Changing a nanobody against a ferritin-like protein

The target, a ferritin-like diiron domain-containing protein from Spiroplasma (possibly one domain of it): MDKLILSNLQDYINEHIKMQFKCFNLSKKCDEMGYPGFTHFFQVQAQDEFLHQRRIMNYLLDKGENYEISLIEVDKPQLNTIEDILKEYIKCRSHFAKITDEFTNNAKEKADFTTVKFYEWFAIDFFEEISETNDLLDWIKMSNGNHYAIDKKVSTRENPDTLAVVDPFAPHKD

The starting nanobody: QVQLVESGGGLVQAGGSLRLSCAASGSSEFIPVMGWYRQAPGKQRELVAAIIGSDFTYYADSVKGRFTLSRDNAKNTVYLQMNSLKPEDTAVYYCNVFVDGSYWGQGTQVTVSS

Predicted structure:
């Protein structure tokens, strides 16, 4: 594997670890605000980020490459409302869309088309995550800021399916 | 900071075609995600189609095979070619982009008469 492409995939693992810890911090903020549903929502999202890390790790191991966990720093922005939390979450997901595009273009330039195909799963996943969060913000706006109605709605979010994580090319679950 | 200019909406007969465009300005960066939502009267706004980078596209099931999304990266512009239009496609169509957050256009009306 080209050294740049390997470095991009190693950075990608560390970005997903950082996102997992970010989701746990957002979950704690939701608990402090008295929203048990959103507390649960972000714990589920943190678990989803852990499965993303396993997918990337398995891809590297299948290629006979190594990975190493780096120092992880997570920022601590001031967040005062559920809307602030959801907007911060979208900002983090938009960052993933940006880096996924950059890393995909690097893989194309190196003619590493297997790695280009590998990134496709994440590109679609981040778009689905952003779209879902836009829906939540729209529902809050349409409910005239009734946070508790939306909190109840997200309290039923199911844990991600772990059965297919070992295959780096497994499709999105329908 | 990011400004979206939508065009191409209008009135069309069922079975007809329209082409929507959305130009993004005010960003010096490549916009990694661009797409279209629609909102019919009395309904929630729904995702129609999106493009991630230059190669990855997503379509709602209700429009697959009828709608085609494309982008011109040099102009930061996304196009939605809508073919075989149905009265059910009648809605306000909103452009949406993601850069460092989510940005929305003002919407363009599409009306499909039977």
């Amino acid at each position: 594997m080209d050294k740049l492409i390997l470095s991009n995939l190693q950075d990608y693992i560390n970005e997903h670890i950082k996102m997992q810890f970010k989701c746990f911090n957002l979950s704690k903020k939701c608990d402090e605000m008295g929203y048990p549903g959103f507390t649960h929502f972000f714990q589920v999202q943190a678990q989803d980020e852990f499965l993303h890390q396993r997918r990337i790790m398995n891809y590297l191991l299948d290629k006979g490459e190594n990975y190493e966990i780096s120092l992880i720093e997570v920022d601590k922005p001031q967040l005062n409302t559920i809307e602030d939390i959801l907007k911060e979450y979208i900002k983090c997901r938009s960052h993933f869309a940006k880096i996924t595009d950059e890393f995909t273009n690097n893989a194309k330039e190196k003619a590493d088309f297997t790695t280009v195909k590998f990134y496709e799963w994440f590109a679609i996943d981040f778009f689905e995550e952003i779209s879902e969060t836009n829906d939540l913000l729209d529902w809050i706006k349409m409910s005239n800021g009734n946070h508790y109605a939306i909190d109840k709605k997200v309290s039923t979010r199911e844990n991600p399916d772990t059965l297919a994580v070992v295959d780096p090319f497994a499709p999105h679950k329908d | 900071q990011v400004q979206l200019v939508e065009s191409g909406g209008g009135l069309v007969q069922a079975g007809g075609s329209l082409r929507l465009s959305c130009a993004a300005s005010g960003s010096s960066e490549f916009i990694p995600v661009m797409g279209w939502y629609r909102q019919a009267p009395g309904k929630q706004r729904e995702l129609v189609a999106a493009i991630i980078g230059s190669d990855f596209t997503y379509y709602a099931d209700s429009v697959k095979g009828r709608f085609t999304l494309s982008r011109d990266n040099a102009k930061n512009t996304v196009y939605l070619q809508m073919n075989s239009l149905k009265p059910e496609d009648t809605a306000v169509y909103y452009c949406n982009v993601f850069v460092d957050g989510s940005y929305w256009g003002q919407g363009t009306q599409v009306t499909v008469s039977s």

The site is almost entirely helical. Its nonpolar residues, including I90, A97, A123, F127 and I130, lie among polar and charged ones such as D101, T104, K108, E120 and N134. The nanobody meets it with all three CDR loops and some framework. Numbering is sequential along each chain rather than by an antibody scheme.

All structures and binding outcomes here are computed predictions, and none has been measured. Each variant is built on, and compared with, the best design so far, the incumbent. Changes always refer to nanobody residues.

Variant 1 makes I52L and Y58I in CDR2, and F98S and G101R in CDR3. I52 and Y58 rest on target F127, with I52 also reaching A123. F98 covers target I90, I130 and N134, while G101 grazes I90. The result is a large predicted loss, with no reliable pose. Stripping away two aromatic rings may cost too much buried surface.

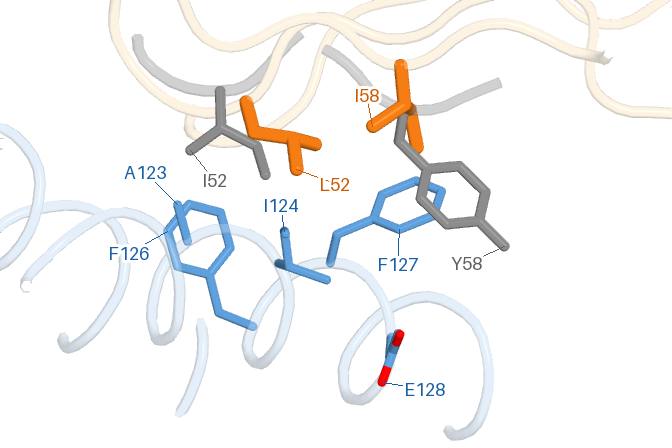
I52L and Y58I near target A123 and F127, with old side chains gray, new ones orange and target residues blue. Throughout, dashed lines are the polar contacts of just the one model drawn; the text counts only contacts that most of the models share.

Variant 2 pairs F56Y with S102Q. F56, in CDR2, lies against target T104, E120 and A123, and S102, in CDR3, hydrogen-bonds to target N134. It ranks far lower. Both changes are chemically modest, and without a dependable pose the drop is unexplained.

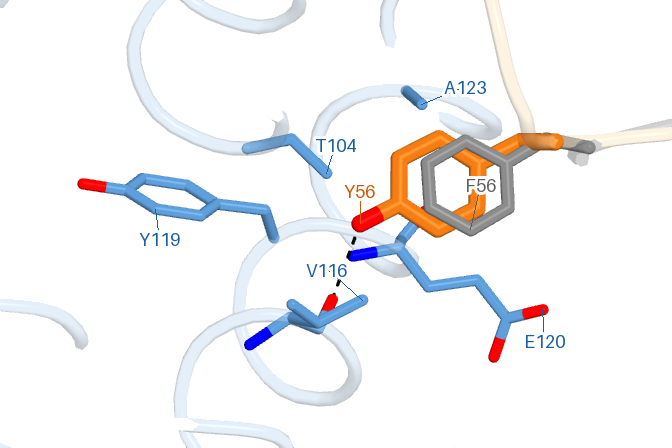
F56Y beside target T104, E120 and A123.

Variant 3 combines P32Q, G53N, S54Y and F56Q. P32, in CDR1, sits against target A97 and K98, and F56 against T104, E120 and A123. G53 only brushes target D101, and S54 has no stable partner. Predicted binding is much weaker and the pose uncertain. Polar glutamines may be poor substitutes for the two nonpolar rings.

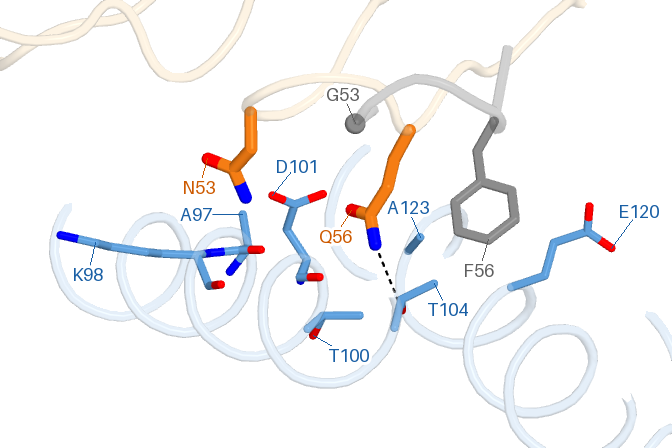
F56Q and G53N near target D101, T104 and A123.

Variant 4 tries E29R, P32N, S54K and V99L. Apart from P32, on target A97 and K98, these positions contribute little: E29 skims K98, V99 skims S94, and S54 is free. The modelled interaction gets much weaker, with no settled placement. Added positive charge near the target's lysines is one possible cause.

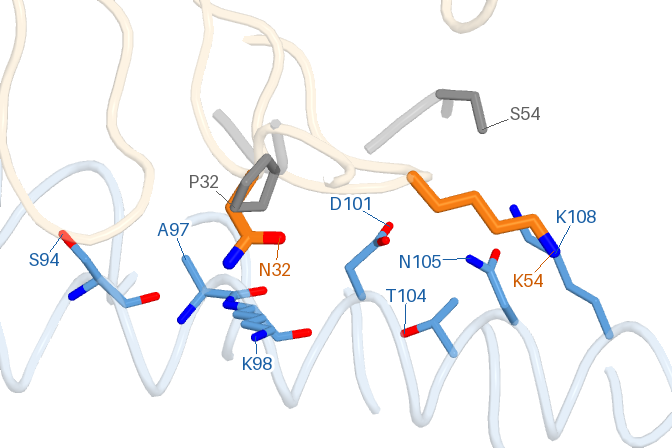
P32N and S54K laid onto the incumbent's pose, near target A97, K98 and D101.

Variant 5 introduces P32V and F56V, replacing the proline on target A97 and K98 and the ring on T104, E120 and A123. It is predicted to bind worse. V32 keeps proline's partners, but V56 exchanges T104 for I124, and nanobody F98 and W104 come off target N134. Valine is probably too short to fill the ring's place.

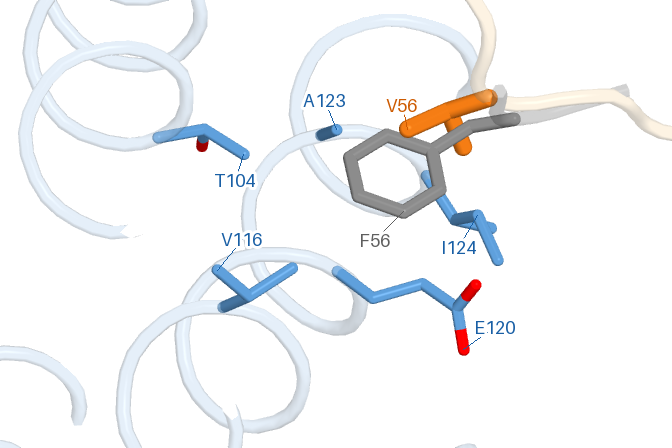
F56V among target T104, E120, A123 and I124.

In variant 6, P32E puts an acid where proline meets target A97 and K98, and F98Y adds a hydroxyl to the ring over I90, I130 and N134. A large predicted loss follows, and no trustworthy pose emerges. Either polar group might be costly to bury against nonpolar side chains.

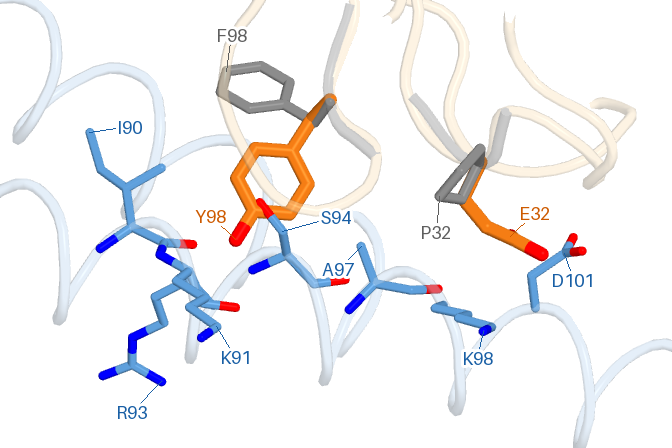
F98Y and P32E laid onto the incumbent's pose, near target I90, S94 and K98.

Variant 7 carries P32D, V33A, F98W and S102Q. P32 contacts target A97 and K98, V33 touches F127, F98 spans I90, I130 and N134, and S102 bonds to N134. It ranks far lower and cannot be placed with confidence. A buried charge at 32 or excess bulk at 98 could be responsible.

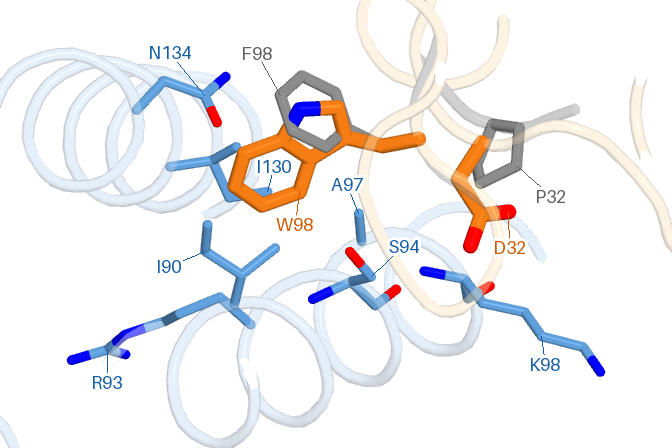
F98W and P32D laid onto the incumbent's pose, near target I90, A97 and I130.

Variant 8 makes F56N, T57I, V99D and S102A. F56 covers target T104, E120 and A123, and S102 bonds to N134, whereas T57 has no regular contact and V99 hardly reaches S94. Predicted binding is far weaker, with the pose unresolved. Losing both the ring and the serine hydroxyl is a plausible reason.

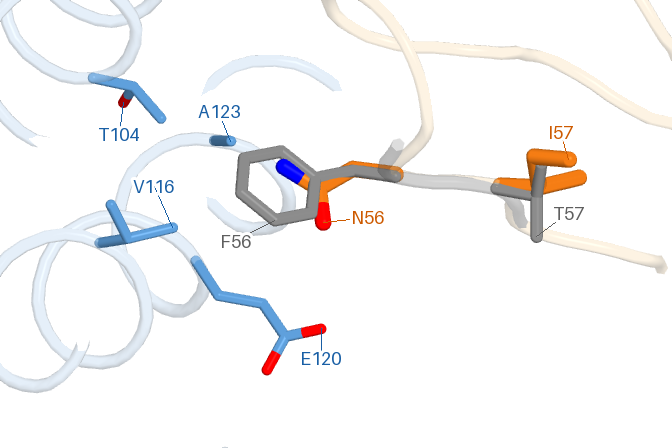
F56N and T57I laid onto the incumbent's pose, near target T104, E120 and A123.

Variant 9 joins P32V, S54T and F56Y, altering the proline on target A97 and K98, an uninvolved serine, and the ring on T104, E120 and A123. It is predicted to bind much worse. No credible pose is available to explain why such mild changes cost so much.

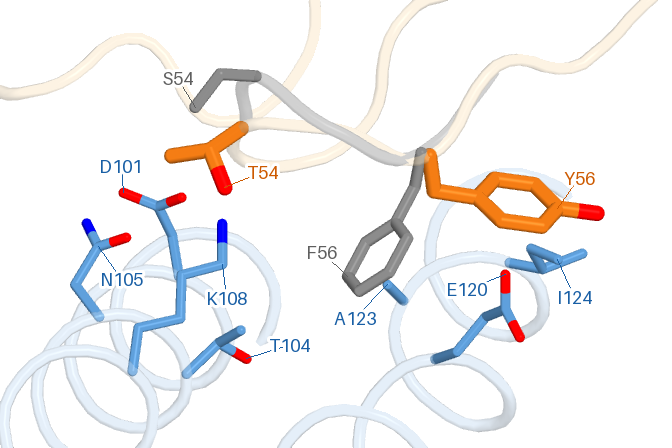
F56Y and S54T laid onto the incumbent's pose, near target D101, T104 and E120.

Variant 10 couples F56Y with F98I. One phenylalanine lies on target T104, E120 and A123, the other on I90, I130 and N134. This is a predicted gain, and the variant replaces the starting design as incumbent. Y56 keeps the old contacts, adds target Y119, and hydrogen-bonds to T104 and the V116 backbone. I98 settles on target S94 and I130, while nanobody V33 and I52 reach F126. F56Y also appears in variants 2 and 9, so the smaller residue at 98 may permit a better fit, but neither change is tested alone.

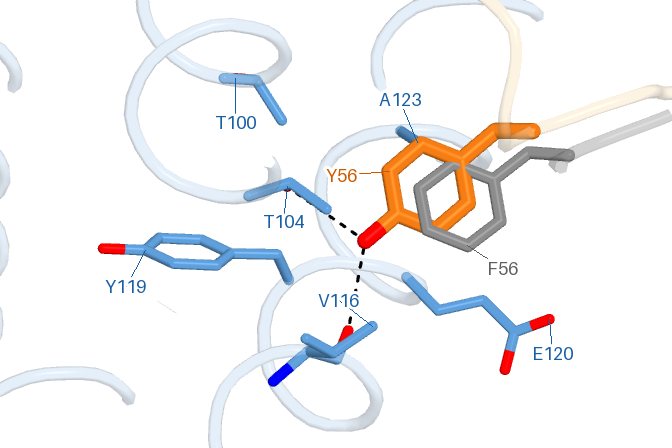
F56Y among target T104, V116, Y119 and A123.

Variant 11 changes CDR2 with I52L, D55E and Y56R. I52 rests on target A123, F126 and F127. D55 forms a salt bridge with target K108 but lies close to the like-charged D101, and Y56 has the contacts just described. The modelled interaction gets far weaker, leaving no reliable pose. Flexible, charged arginine may be unable to stand in for the ring.

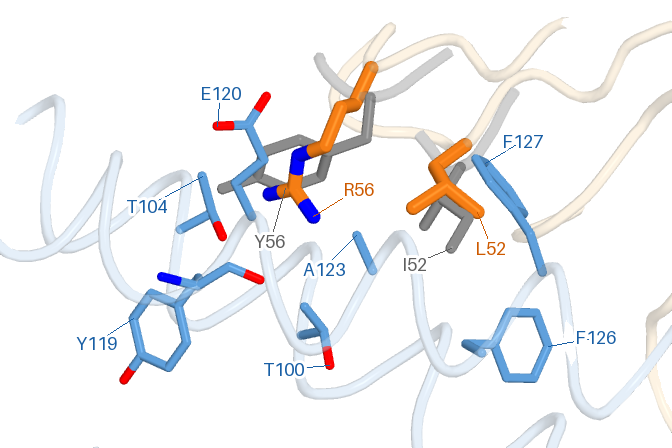
Y56R and I52L laid onto the incumbent's pose, near target Y119, A123 and F127.

Variant 12 makes S54T, D55Y, D100G and S102Q. S54 grazes target D101, D55 sits between K108 and D101, D100 brushes K91 and S94, and S102 touches I90 and bonds to N134. It ranks higher, and all four changes are carried forward. Y55 lies against target T104 and K108, and the G100 backbone hydrogen-bonds to S94. T54 and Q102 keep their predecessors' contacts, and framework Q44 gains bonds to target W139 and the D135 backbone. Relieving the repulsion with D101 while adding a ring may outweigh the lost salt bridge.

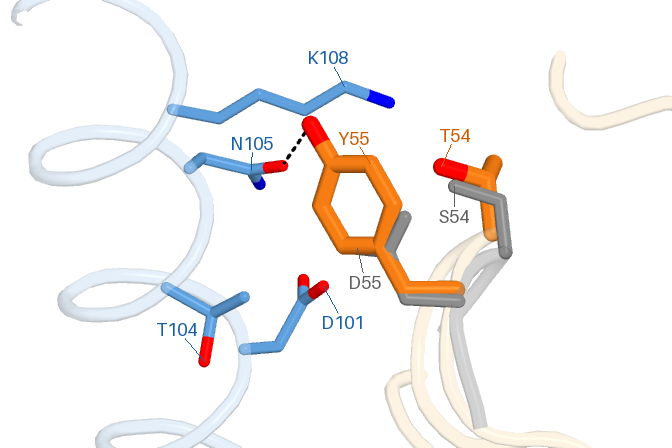
D55Y and S54T beside target D101, T104 and K108.

Variant 13 brings together P32V, V33A and Y58K. In the incumbent these residues touch target K98, F126 and F127, respectively. Predicted binding is stronger, making this the new incumbent. The pose shifts: V32 meets target A97 and I130, A33 meets F127, and K58 forms a salt bridge with E128. Nanobody F30 gains target A97, K98 and D101, while E29 loses a salt bridge to K98 and Y37 leaves N134. The new charge pair and reseated CDR1 probably help together. P32V and V33A both appear in earlier, lower-ranked variants, so their value seems to depend on context.

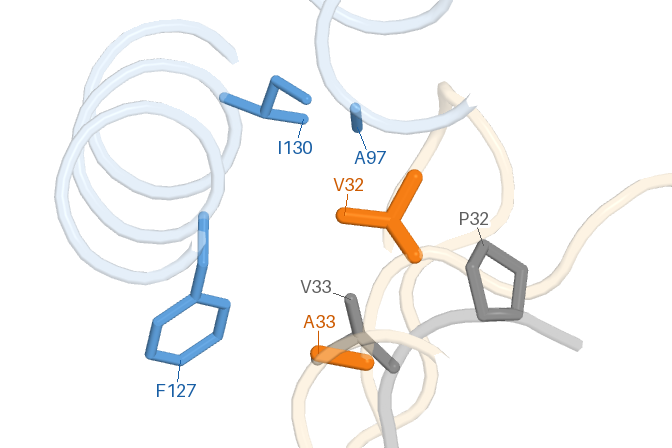
P32V and V33A near target A97, F127 and I130, with the old nanobody laid onto the new pose.

Variant 14 tries F30P, Y56L and I98M. F30 covers target A97, K98 and D101. Y56 lies on T104, Y119, E120 and A123, bonding to the V116 and E120 backbone, and I98 now touches F127 and S131. The outcome is a predicted loss. M98 adds target I130, but P30 has no lasting contact and L56 reaches only E120 and I124. The missing rings are the likely cause.

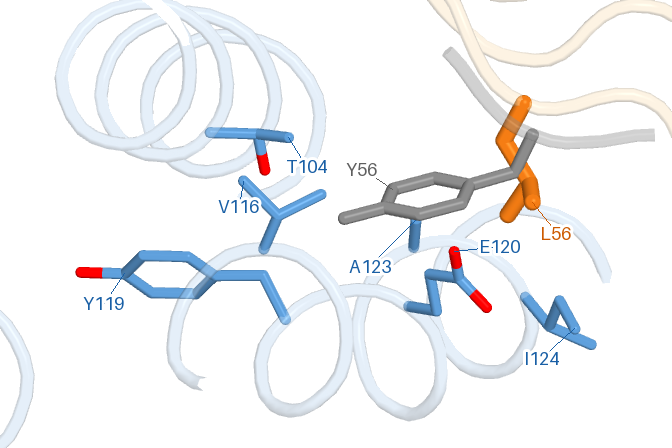
Y56L among target Y119, E120 and I124.

Variant 15 makes T54K, Y56I and G100D. T54 now hydrogen-bonds to target D101, Y56 occupies its site from T104 to A123, and the G100 backbone bonds to N134. It is predicted to bind far worse. K54 gains a salt bridge with D101, but I56 holds only target E120 and I124, D100 just skims I90, and the Q102 backbone loses its bond to N134. One charge pair apparently cannot offset the lost ring and backbone bonds.

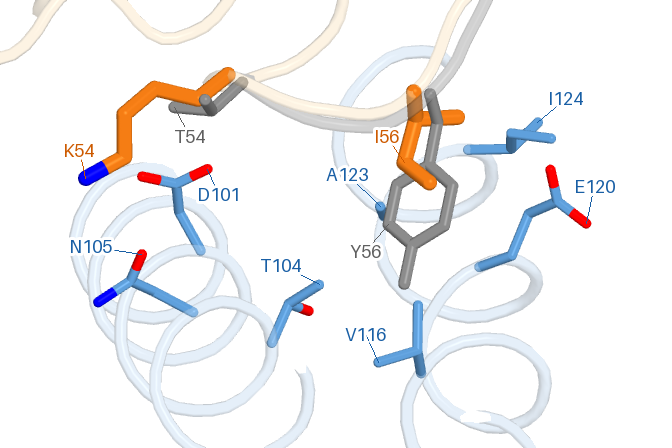
Y56I and T54K near target D101, E120 and I124.

Variant 16 combines F30R, A33V, T54E and Y55D. F30 lies on target A97, K98 and D101, A33 on F127, and T54 bonds to D101. Y55 spreads over D101, T104, N105 and K108, bonding to N105. The variant ranks much lower. In a shifted pose, R30 pairs with target D101 and E54 with K108, and V33 stays on F127, but D55 finds no steady partner. Exposed salt bridges, which compete with water, probably repay little of the lost aromatic packing.

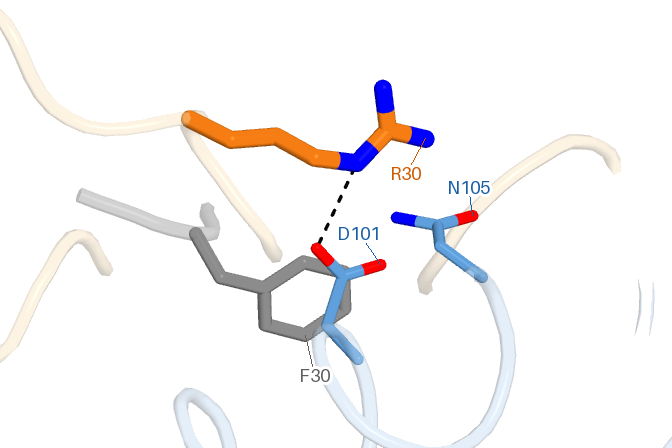
F30R near target D101 and N105, with the old nanobody laid onto the new pose.

Variant 17 enlarges three residues through V32W, A50L and G100T. V32 touches target A97 and I130, A50 touches F127, and the G100 backbone bonds to N134. Predicted binding is much weaker. W32 reaches target A97, A123 and F127, and L50 stays on F127, but T100 loses the backbone bond. Nanobody F30, L47 and Y55 each give up contact, suggesting that the extra bulk props the surfaces apart.

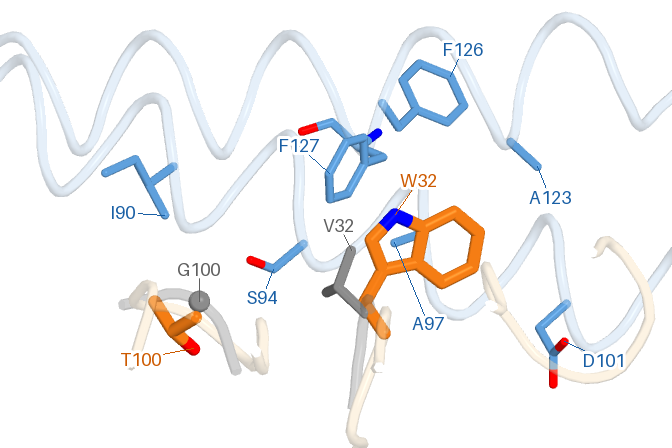
V32W and G100T near target S94, A97 and F127.

Variant 18 makes I52V, T54Q, Y55R and Y56F. I52 rests on target A123, I124 and F127, T54 bonds to D101, Y55 covers D101 through K108, and Y56 both packs and bonds to target backbone. Predicted binding is about unchanged, so the incumbent stays. V52 and Q54 preserve their contacts, and R55 bonds to target N105 but approaches the like-charged K108. F56 keeps the packing without the hydrogen bonds, which suggests that the ring matters more than its hydroxyl.

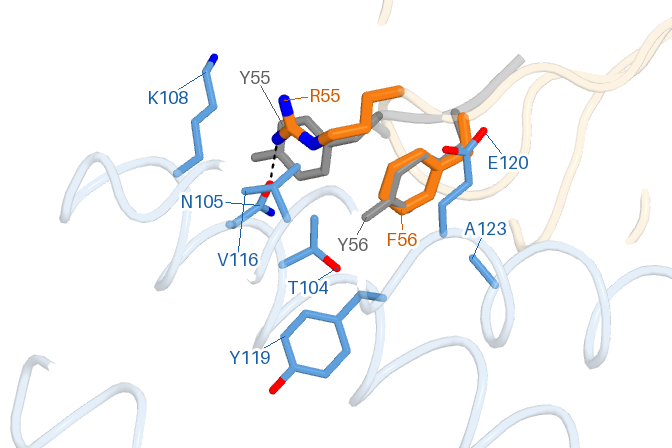
Y56F and Y55R near target N105, K108 and Y119.

The best design overall is variant 13. It ranks far higher than the start, has a confidently predicted interface, and carries P32V, V33A, S54T, D55Y, F56Y, Y58K, F98I, D100G and S102Q.

Its sequence: QVQLVESGGGLVQAGGSLRLSCAASGSSEFIVAMGWYRQAPGKQRELVAAIIGTYYTKYADSVKGRFTLSRDNAKNTVYLQMNSLKPEDTAVYYCNVIVGGQYWGQGTQVTVSS

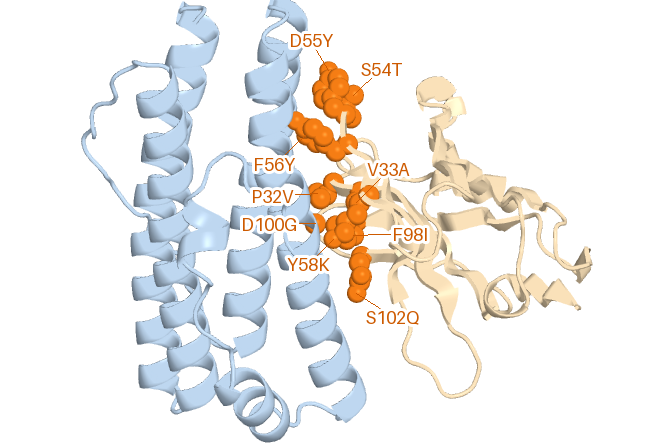
The final complex, with the target pale blue, the nanobody pale orange and changed side chains as orange spheres.

Above all, the predictions favor an aromatic ring at nanobody position 56, against target T104, Y119, E120 and A123. Every variant lacking it ranks lower. They also favor phenylalanine at 30 over target A97, K98 and D101, and tyrosine at 55 along T104 to K108, although arginine is tolerated there in one combination. Around target F127 and I130, they favor small or medium nonpolar side chains: V32, A33, L47, A50, I52 and I98.

Polar partners complete the predicted interface. Position 54 hydrogen-bonds to target D101, K58 pairs with E128, the G100 backbone bonds to N134, and Q102 engages N134, D135 and D138.

The predictions argue against polar or bulky residues at 32, larger rings at 98, an acid at 55, replacing G100, and trading several packing contacts for exposed salt bridges. Because every variant contains multiple changes, these preferences are inferences, and each is best judged alongside its neighbours.